The starting design is a 68-residue minibinder that lays two helices against a helical face of its target, archaeal ribonuclease P protein component 4. All structures and binding effects here come from computation, not measurement.

Target sequence: MGMKEKIVKKIAKERIEKLLELAEQRTRENNELSRKLAKRYVKLARDISMHYKVSIPKDKKQMICKKCNNFLIPGINCSVRIASSKKYVVYKCECGAEKHIFYK

Starting design: DDDDDDDDDDLEERFLKNMKKFNKAFNKLIEADQEEWANFEKVDKLIDRVIRSMKRPWKSIKKLEAAA

Here is the predicted structure of the unmutated complex.
Amino acid sequence: MGMKEKIVKKIAKERIEKLLELAEQRTRENNELSRKLAKRYVKLARDISMHYKVSIPKDKKQMICKKCNNFLIPGINCSVRIASSKKYVVYKCECGAEKHIFYK
Amino acid sequence: DDDDDDDDDDLEERFLKNMKKFNKAFNKLIEADQEEWANFEKVDKLIDRVIRSMKRPWKSIKKLEAAA
Repeated sequence: MGMKEKIVKKIAKERIEKLLELAEQRTRENNELSRKLAKRYVKLARDISMHYKVSIPKDKKQMICKKCNNFLIPGINCSVRIASSKKYVVYKCECGAEKHIFYK
Repeated sequence: DDDDDDDDDDLEERFLKNMKKFNKAFNKLIEADQEEWANFEKVDKLIDRVIRSMKRPWKSIKKLEAAA
């Protein structure tokens, strides 16, 4: 991996993080236009991630609905329940997709 | 005679130029998002510009790696 590739990937990672920060802010505003913008920001972050082959940080990646690009915030665009095993949490996106987050 | 050999300065300059375009497009998007009156259509167009500009730096890196 050359130095220029490392530089571009670092910049791409910073921009992915900025876009996801904006997506969270716009989702929390919870109005029609802001939520549409939030989805576009998530999509752009994913596009940058795929193009530059830079992973989205795990803590942010867990908050993204892959089906509709929602930045998942319980009470706004998803619901949360604990699985009976208590080993994971289920986020159910308003689009119908479910995301299982494994934690301890 | 062989201009296709492209010295490192040309490839380096091309990479920097493409990075400037990507940076400019991204900064304009962030500025539009921060305006007191956010306009969805304006931000949407700027997102498309970011998408187009982000592809060029990676292509420039591929050319530099091939020349090395």

The binder's first helix runs from target K4 past R15 to R26. The second returns along target L37, Y41 and L44 toward H51 and Y52. Each variant makes one substitution in the running best, which is initially the starting design.

## N23Q

How should the N23Q variant rank against the running best in binding the target?

Prediction: Below it. In the binder's first helix, N23 hydrogen-bonds to target R15. Glutamine has the same amide on a longer side chain but only grazes R15, while binder M19 gains contact with target V8. The extra length may fit poorly, and N23 stays.

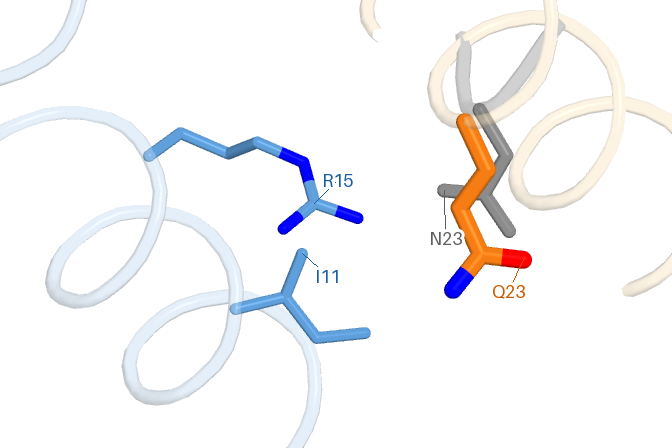
N23Q near target I11 and R15, with the old side chain gray, the new one orange and target residues blue. Only one of the repeated predictions is pictured each time, with dashes for its possible hydrogen bonds; some don't hold up in repeat predictions, and the text doesn't count them.

## F26D

After F26D, how well does this binder bind?

Prediction: Probably far less well than before. The first-helix F26 ring lies against target R15, K18 and L19. With aspartate, the binder cannot be placed reliably. A negative charge might seem suited to arginine and lysine, but their hydrocarbon stems probably favor a broad nonpolar partner. F26 is kept.

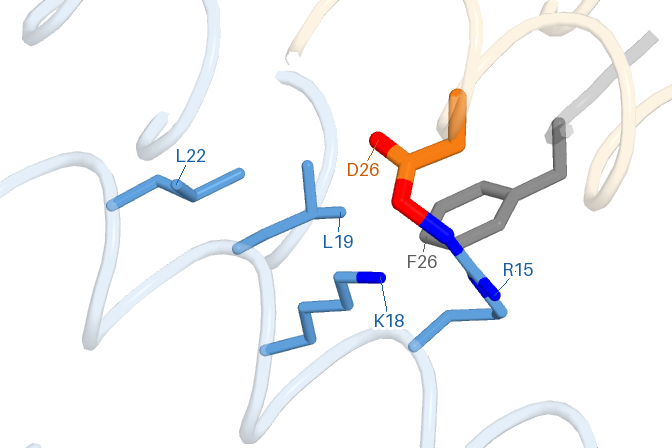
F26D beside target R15, K18, L19 and L22.

## D33G

How does D33G rate as a modification to binding?

Prediction: Harmful, most likely. Near the end of the first helix, D33 forms a salt bridge with target R26, hydrogen-bonds to Y41 and rests against L22. Glycine leaves only faint contact with R26 and Y41. Losing the polar bonds plausibly explains the drop, so D33 remains.

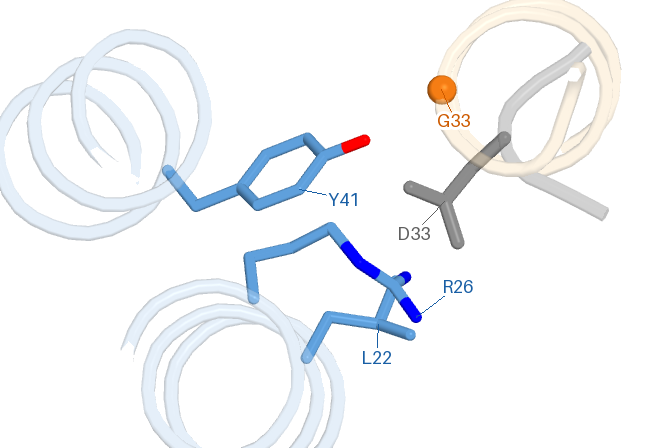
D33G with target L22, R26 and Y41.

## D33Y

Does D33Y help or harm binding?

Prediction: It harms, by a wide margin. Tyrosine contacts target L22, R26 and Y41 and hydrogen-bonds to Q25, while binder F40 reaches target L33. However, the salt bridge to R26 and the hydrogen bond to Y41 disappear. Added bulk apparently cannot replace a well-placed carboxylate, and the variant is dropped.

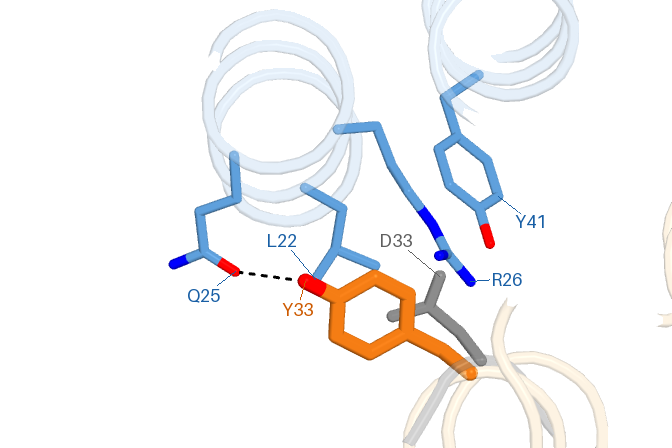
D33Y among target L22, Q25, R26 and Y41.

## M54H

Where should the M54H variant rank against the running best?

Prediction: Far below it. From the second helix, M54 nestles among target D47, I48, H51 and Y52, with a backbone-mediated hydrogen bond to Y52. Histidine yields no dependable model of the complex. Its rigid, polar ring probably cannot follow the surface as flexible methionine does. M54 stays.

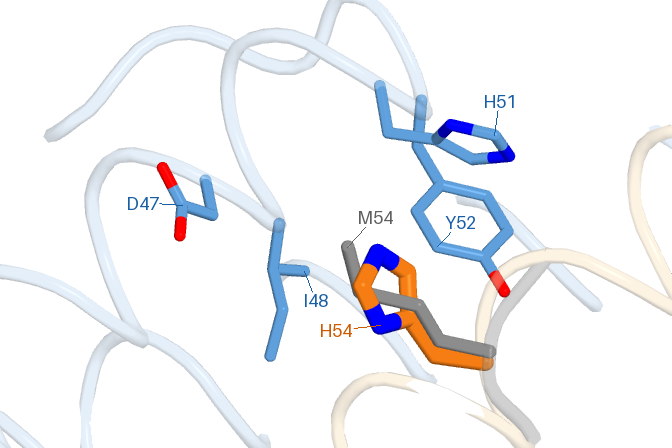
M54H with target D47, I48, H51 and Y52.

## M19L

How well does the binder bind after M19L?

Prediction: Probably about as well as before. Both methionine and leucine touch target I11 from the first helix, although binder I47 loses contact with target L44 in the variant. Either hydrophobic side chain seems adequate, and the running best keeps M19.

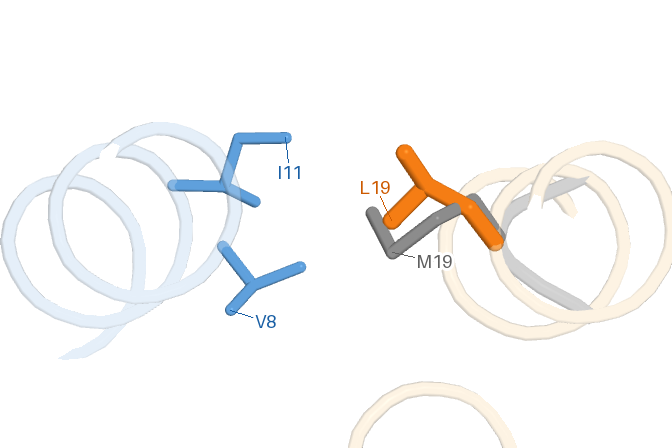
M19L near target V8 and I11.

## I47V

How does I47V rate for binding?

Prediction: Neutral, most likely. Binder I47, in the second helix, meets target R40, Y41 and L44. The smaller valine keeps R40 and L44 but loses Y41, while binder M19 picks up target V8. A little less bulk appears tolerable, but brings no advantage, so I47 stays.

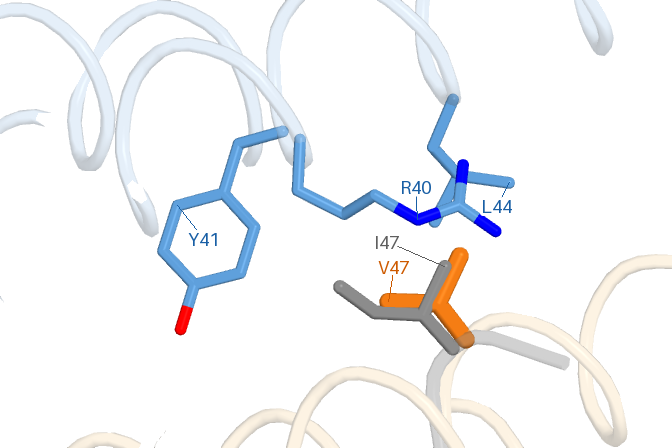
I47V facing target R40, Y41 and L44.

## N23A

Plainly, does N23A help or harm binding?

Prediction: Neither, really. Alanine gives up the hydrogen bond to target R15 and scarcely reaches it. Binder M19 gains target V8, and binder W58 loses target K9. The bond thus looks dispensable, suggesting that glutamine's trouble is its size. N23 is retained.

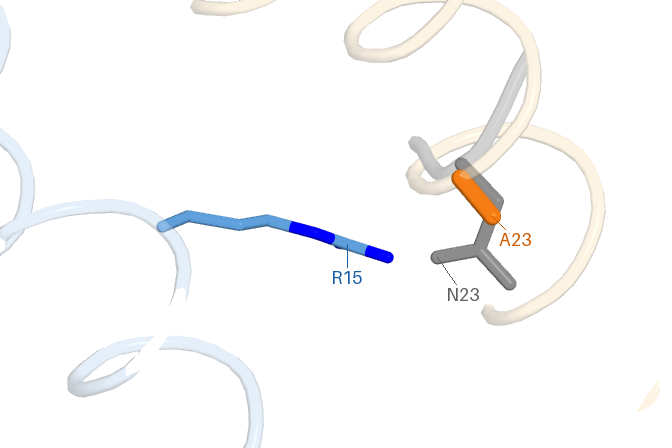
N23A next to target R15.

## I47F

How should the I47F variant rank against the running best?

Prediction: Far below it. Isoleucine fits against target R40, Y41 and L44, whereas phenylalanine leaves the binding arrangement uncertain. Since valine is tolerated, the likely problem is an aromatic ring too large for the space. The substitution is discarded.

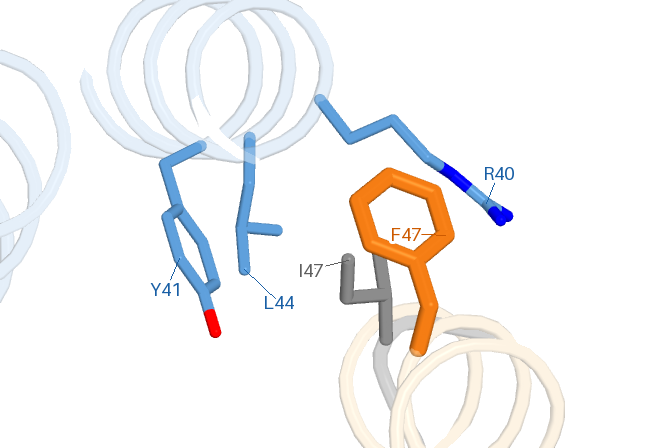
I47F with target R40, Y41 and L44.

## F26Q

After F26Q, how well does this binder bind?

Prediction: Probably much less well. The ring covering target R15, K18 and L19 is gone, and no trustworthy placement emerges. Neutral glutamine fares badly, as charged aspartate does, which points to the loss of nonpolar surface as the shared cause. F26 remains.

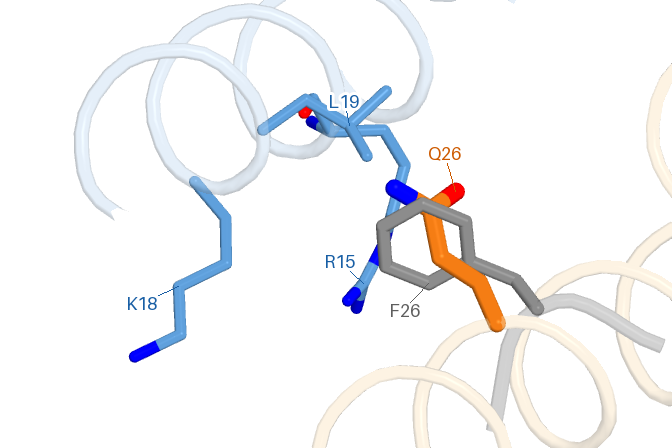
F26Q beside target R15, K18 and L19.

## V50I

How does V50I rate as a modification to binding?

Prediction: Very harmful, most likely. V50 sits in the second helix against target L44. Isoleucine adds just one carbon, yet the complex can no longer be modelled with confidence. The fit may be tight, though the contacts alone do not explain so large an effect. V50 stays.

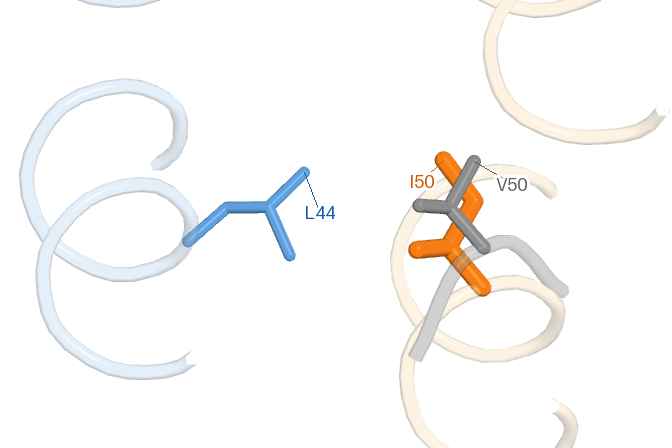
V50I opposite target L44.

## D33W

Does D33W help or harm binding?

Prediction: It harms severely. Tryptophan removes the carboxylate that engages target R26 and Y41, and the binder finds no convincing position. Both aromatic substitutions cost more than glycine, suggesting that bulk adds a penalty beyond the lost polar bonds. D33 is kept.

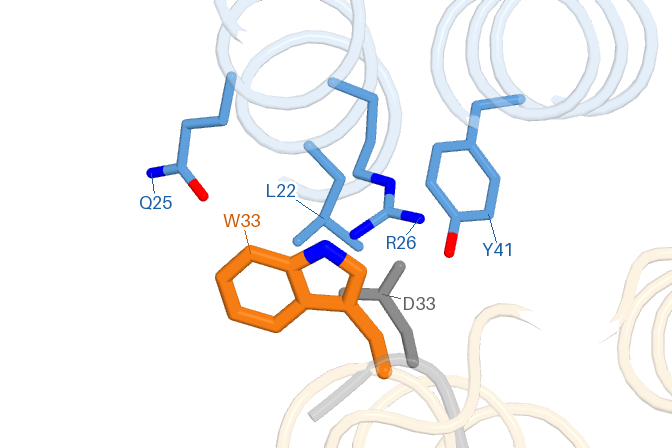
D33W among target L22, Q25, R26 and Y41.

## V43R

Where should the V43R variant rank against the running best?

Prediction: Level with it. The second-helix valine touches target L37 and Y41, and arginine keeps only L37. Binder F40 gains target L33, and binder K55 gains a backbone-mediated hydrogen bond to target H51. Arginine's hydrocarbon stem may partly stand in for valine. V43 stays.

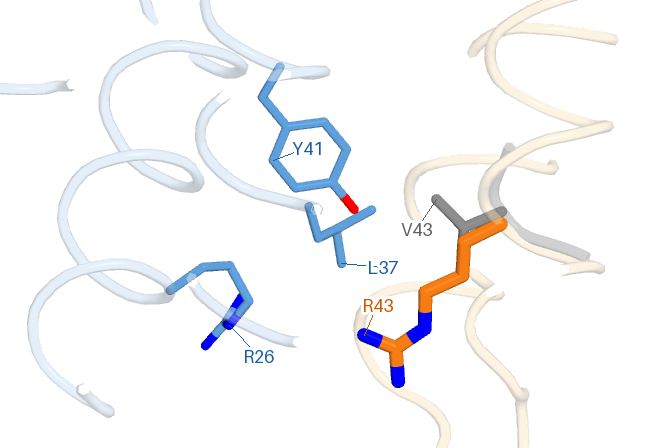
V43R near target R26, L37 and Y41.

## F22W

How well does the binder bind after F22W?

Prediction: Probably better than before. In the first helix, F22 contacts target R15 and Y52. Tryptophan keeps both and extends to I11, A12 and I48, probably filling a hollow between the target's helices. Elsewhere, binder M19 and F40 gain target V8 and L33 respectively, while binder I47 and M54 lose target L44 and H51. This variant becomes the running best.

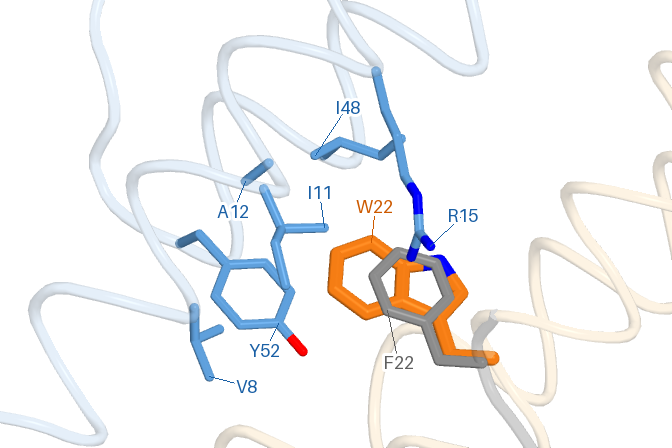
F22W among target V8, I11, A12, R15, I48 and Y52.

## D44N

How does D44N rate for binding?

Prediction: Beneficial, most likely. In the second helix, D44 forms a salt bridge with target R40. Asparagine instead makes hydrogen bonds to R40, including through backbone. Binder M54 regains target H51, while binder V43 loses target Y41. The neutral amide may offer better geometry or be easier to shield from water. N44 joins W22 in the running best.

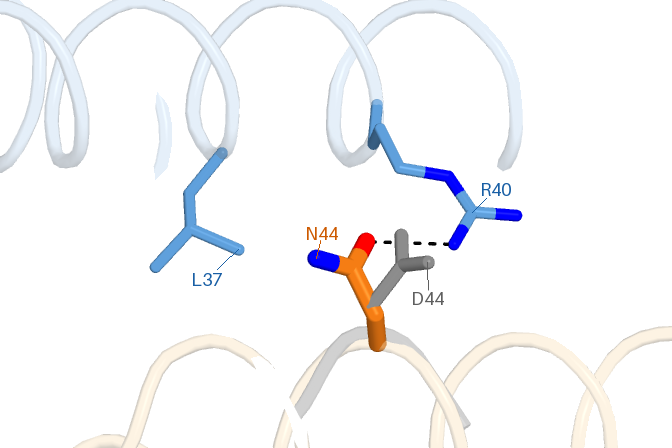
D44N beside target L37 and R40.

## N23S

Plainly, does N23S help or harm binding?

Prediction: Neither, really. Serine's hydroxyl preserves the hydrogen bond to target R15, and contact with target I11 passes from binder W22 to M19. Together with alanine, this suggests that small side chains suit the position, with or without the bond. The running best keeps N23.

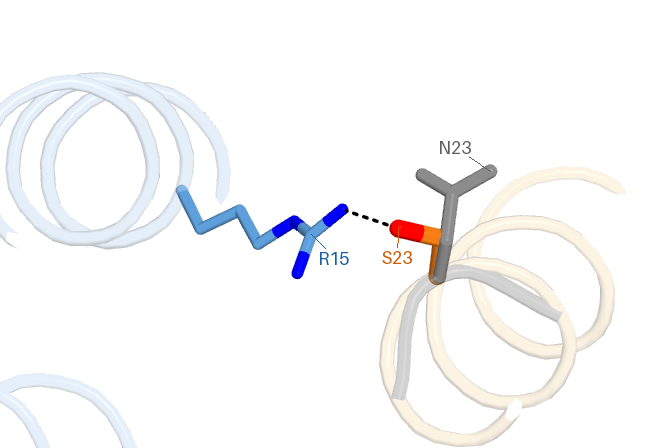
N23S next to target R15.

## P57N

How should the P57N variant rank against the running best?

Prediction: Below it. The second-helix proline only brushes target Y52, whereas asparagine hydrogen-bonds to it. Binder F40, V43 and I47 gain contacts, but binder W22 loses target I48, binder L29 loses target Y41, and binder N44 loses its backbone-mediated bond to target R40. Proline may shape the helix in a way that seats these residues well. P57 stays.

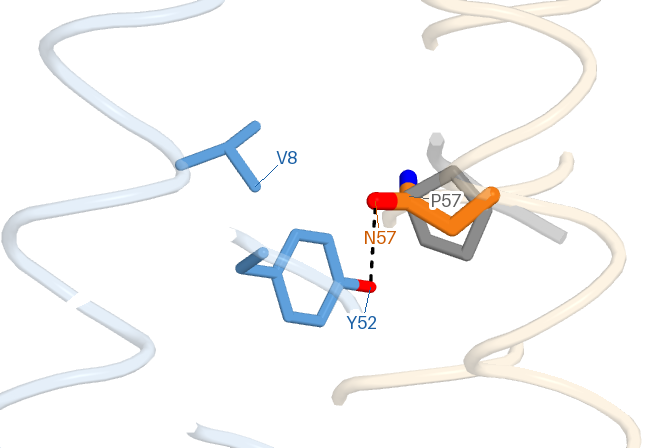
P57N near target V8 and Y52.

## What the predictions favor

The best design overall carries F22W and D44N, and its predicted binding is far better than that of the starting design.

Final design: DDDDDDDDDDLEERFLKNMKKWNKAFNKLIEADQEEWANFEKVNKLIDRVIRSMKRPWKSIKKLEAAA

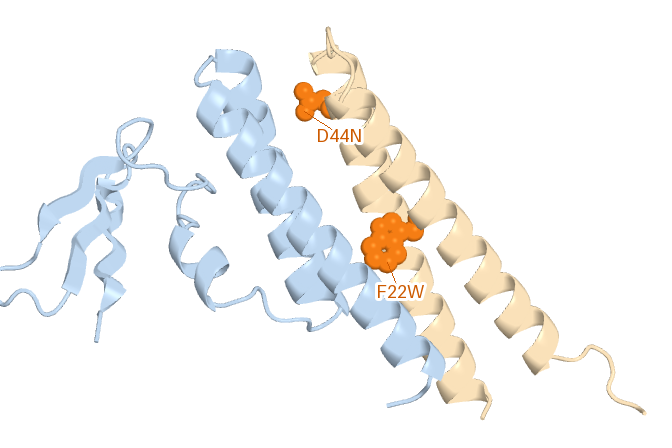
The final complex, with the target pale blue, the binder pale orange and the substituted side chains W22 and N44 as orange spheres.

The predictions favor large aromatics at particular places on the binder's first helix: tryptophan at 22, reaching target I11, A12, R15, I48 and Y52, and phenylalanine at 26, covering target R15, K18 and L19. On the second helix they favor compact or flexible nonpolar side chains: isoleucine or valine at 47, valine at 50 against target L44, and methionine at 54 beside target I48 and Y52. Binder F15, F40 and W58 also line the modelled interface, but their importance is untested.

The target's arginines appear to want different partners. Target R26, together with Y41, favors aspartate at binder position 33. Target R40 favors asparagine at 44, and also forms a salt bridge with binder D48 in the final model. Binder positions 19 and 43 tolerate the substitutions tried, and 23 accepts asparagine or something smaller.

The predictions argue against small or polar replacements for binder F26, glycine or aromatics at 33, extra bulk at 23, 47 or 50, histidine at 54, and asparagine in place of P57.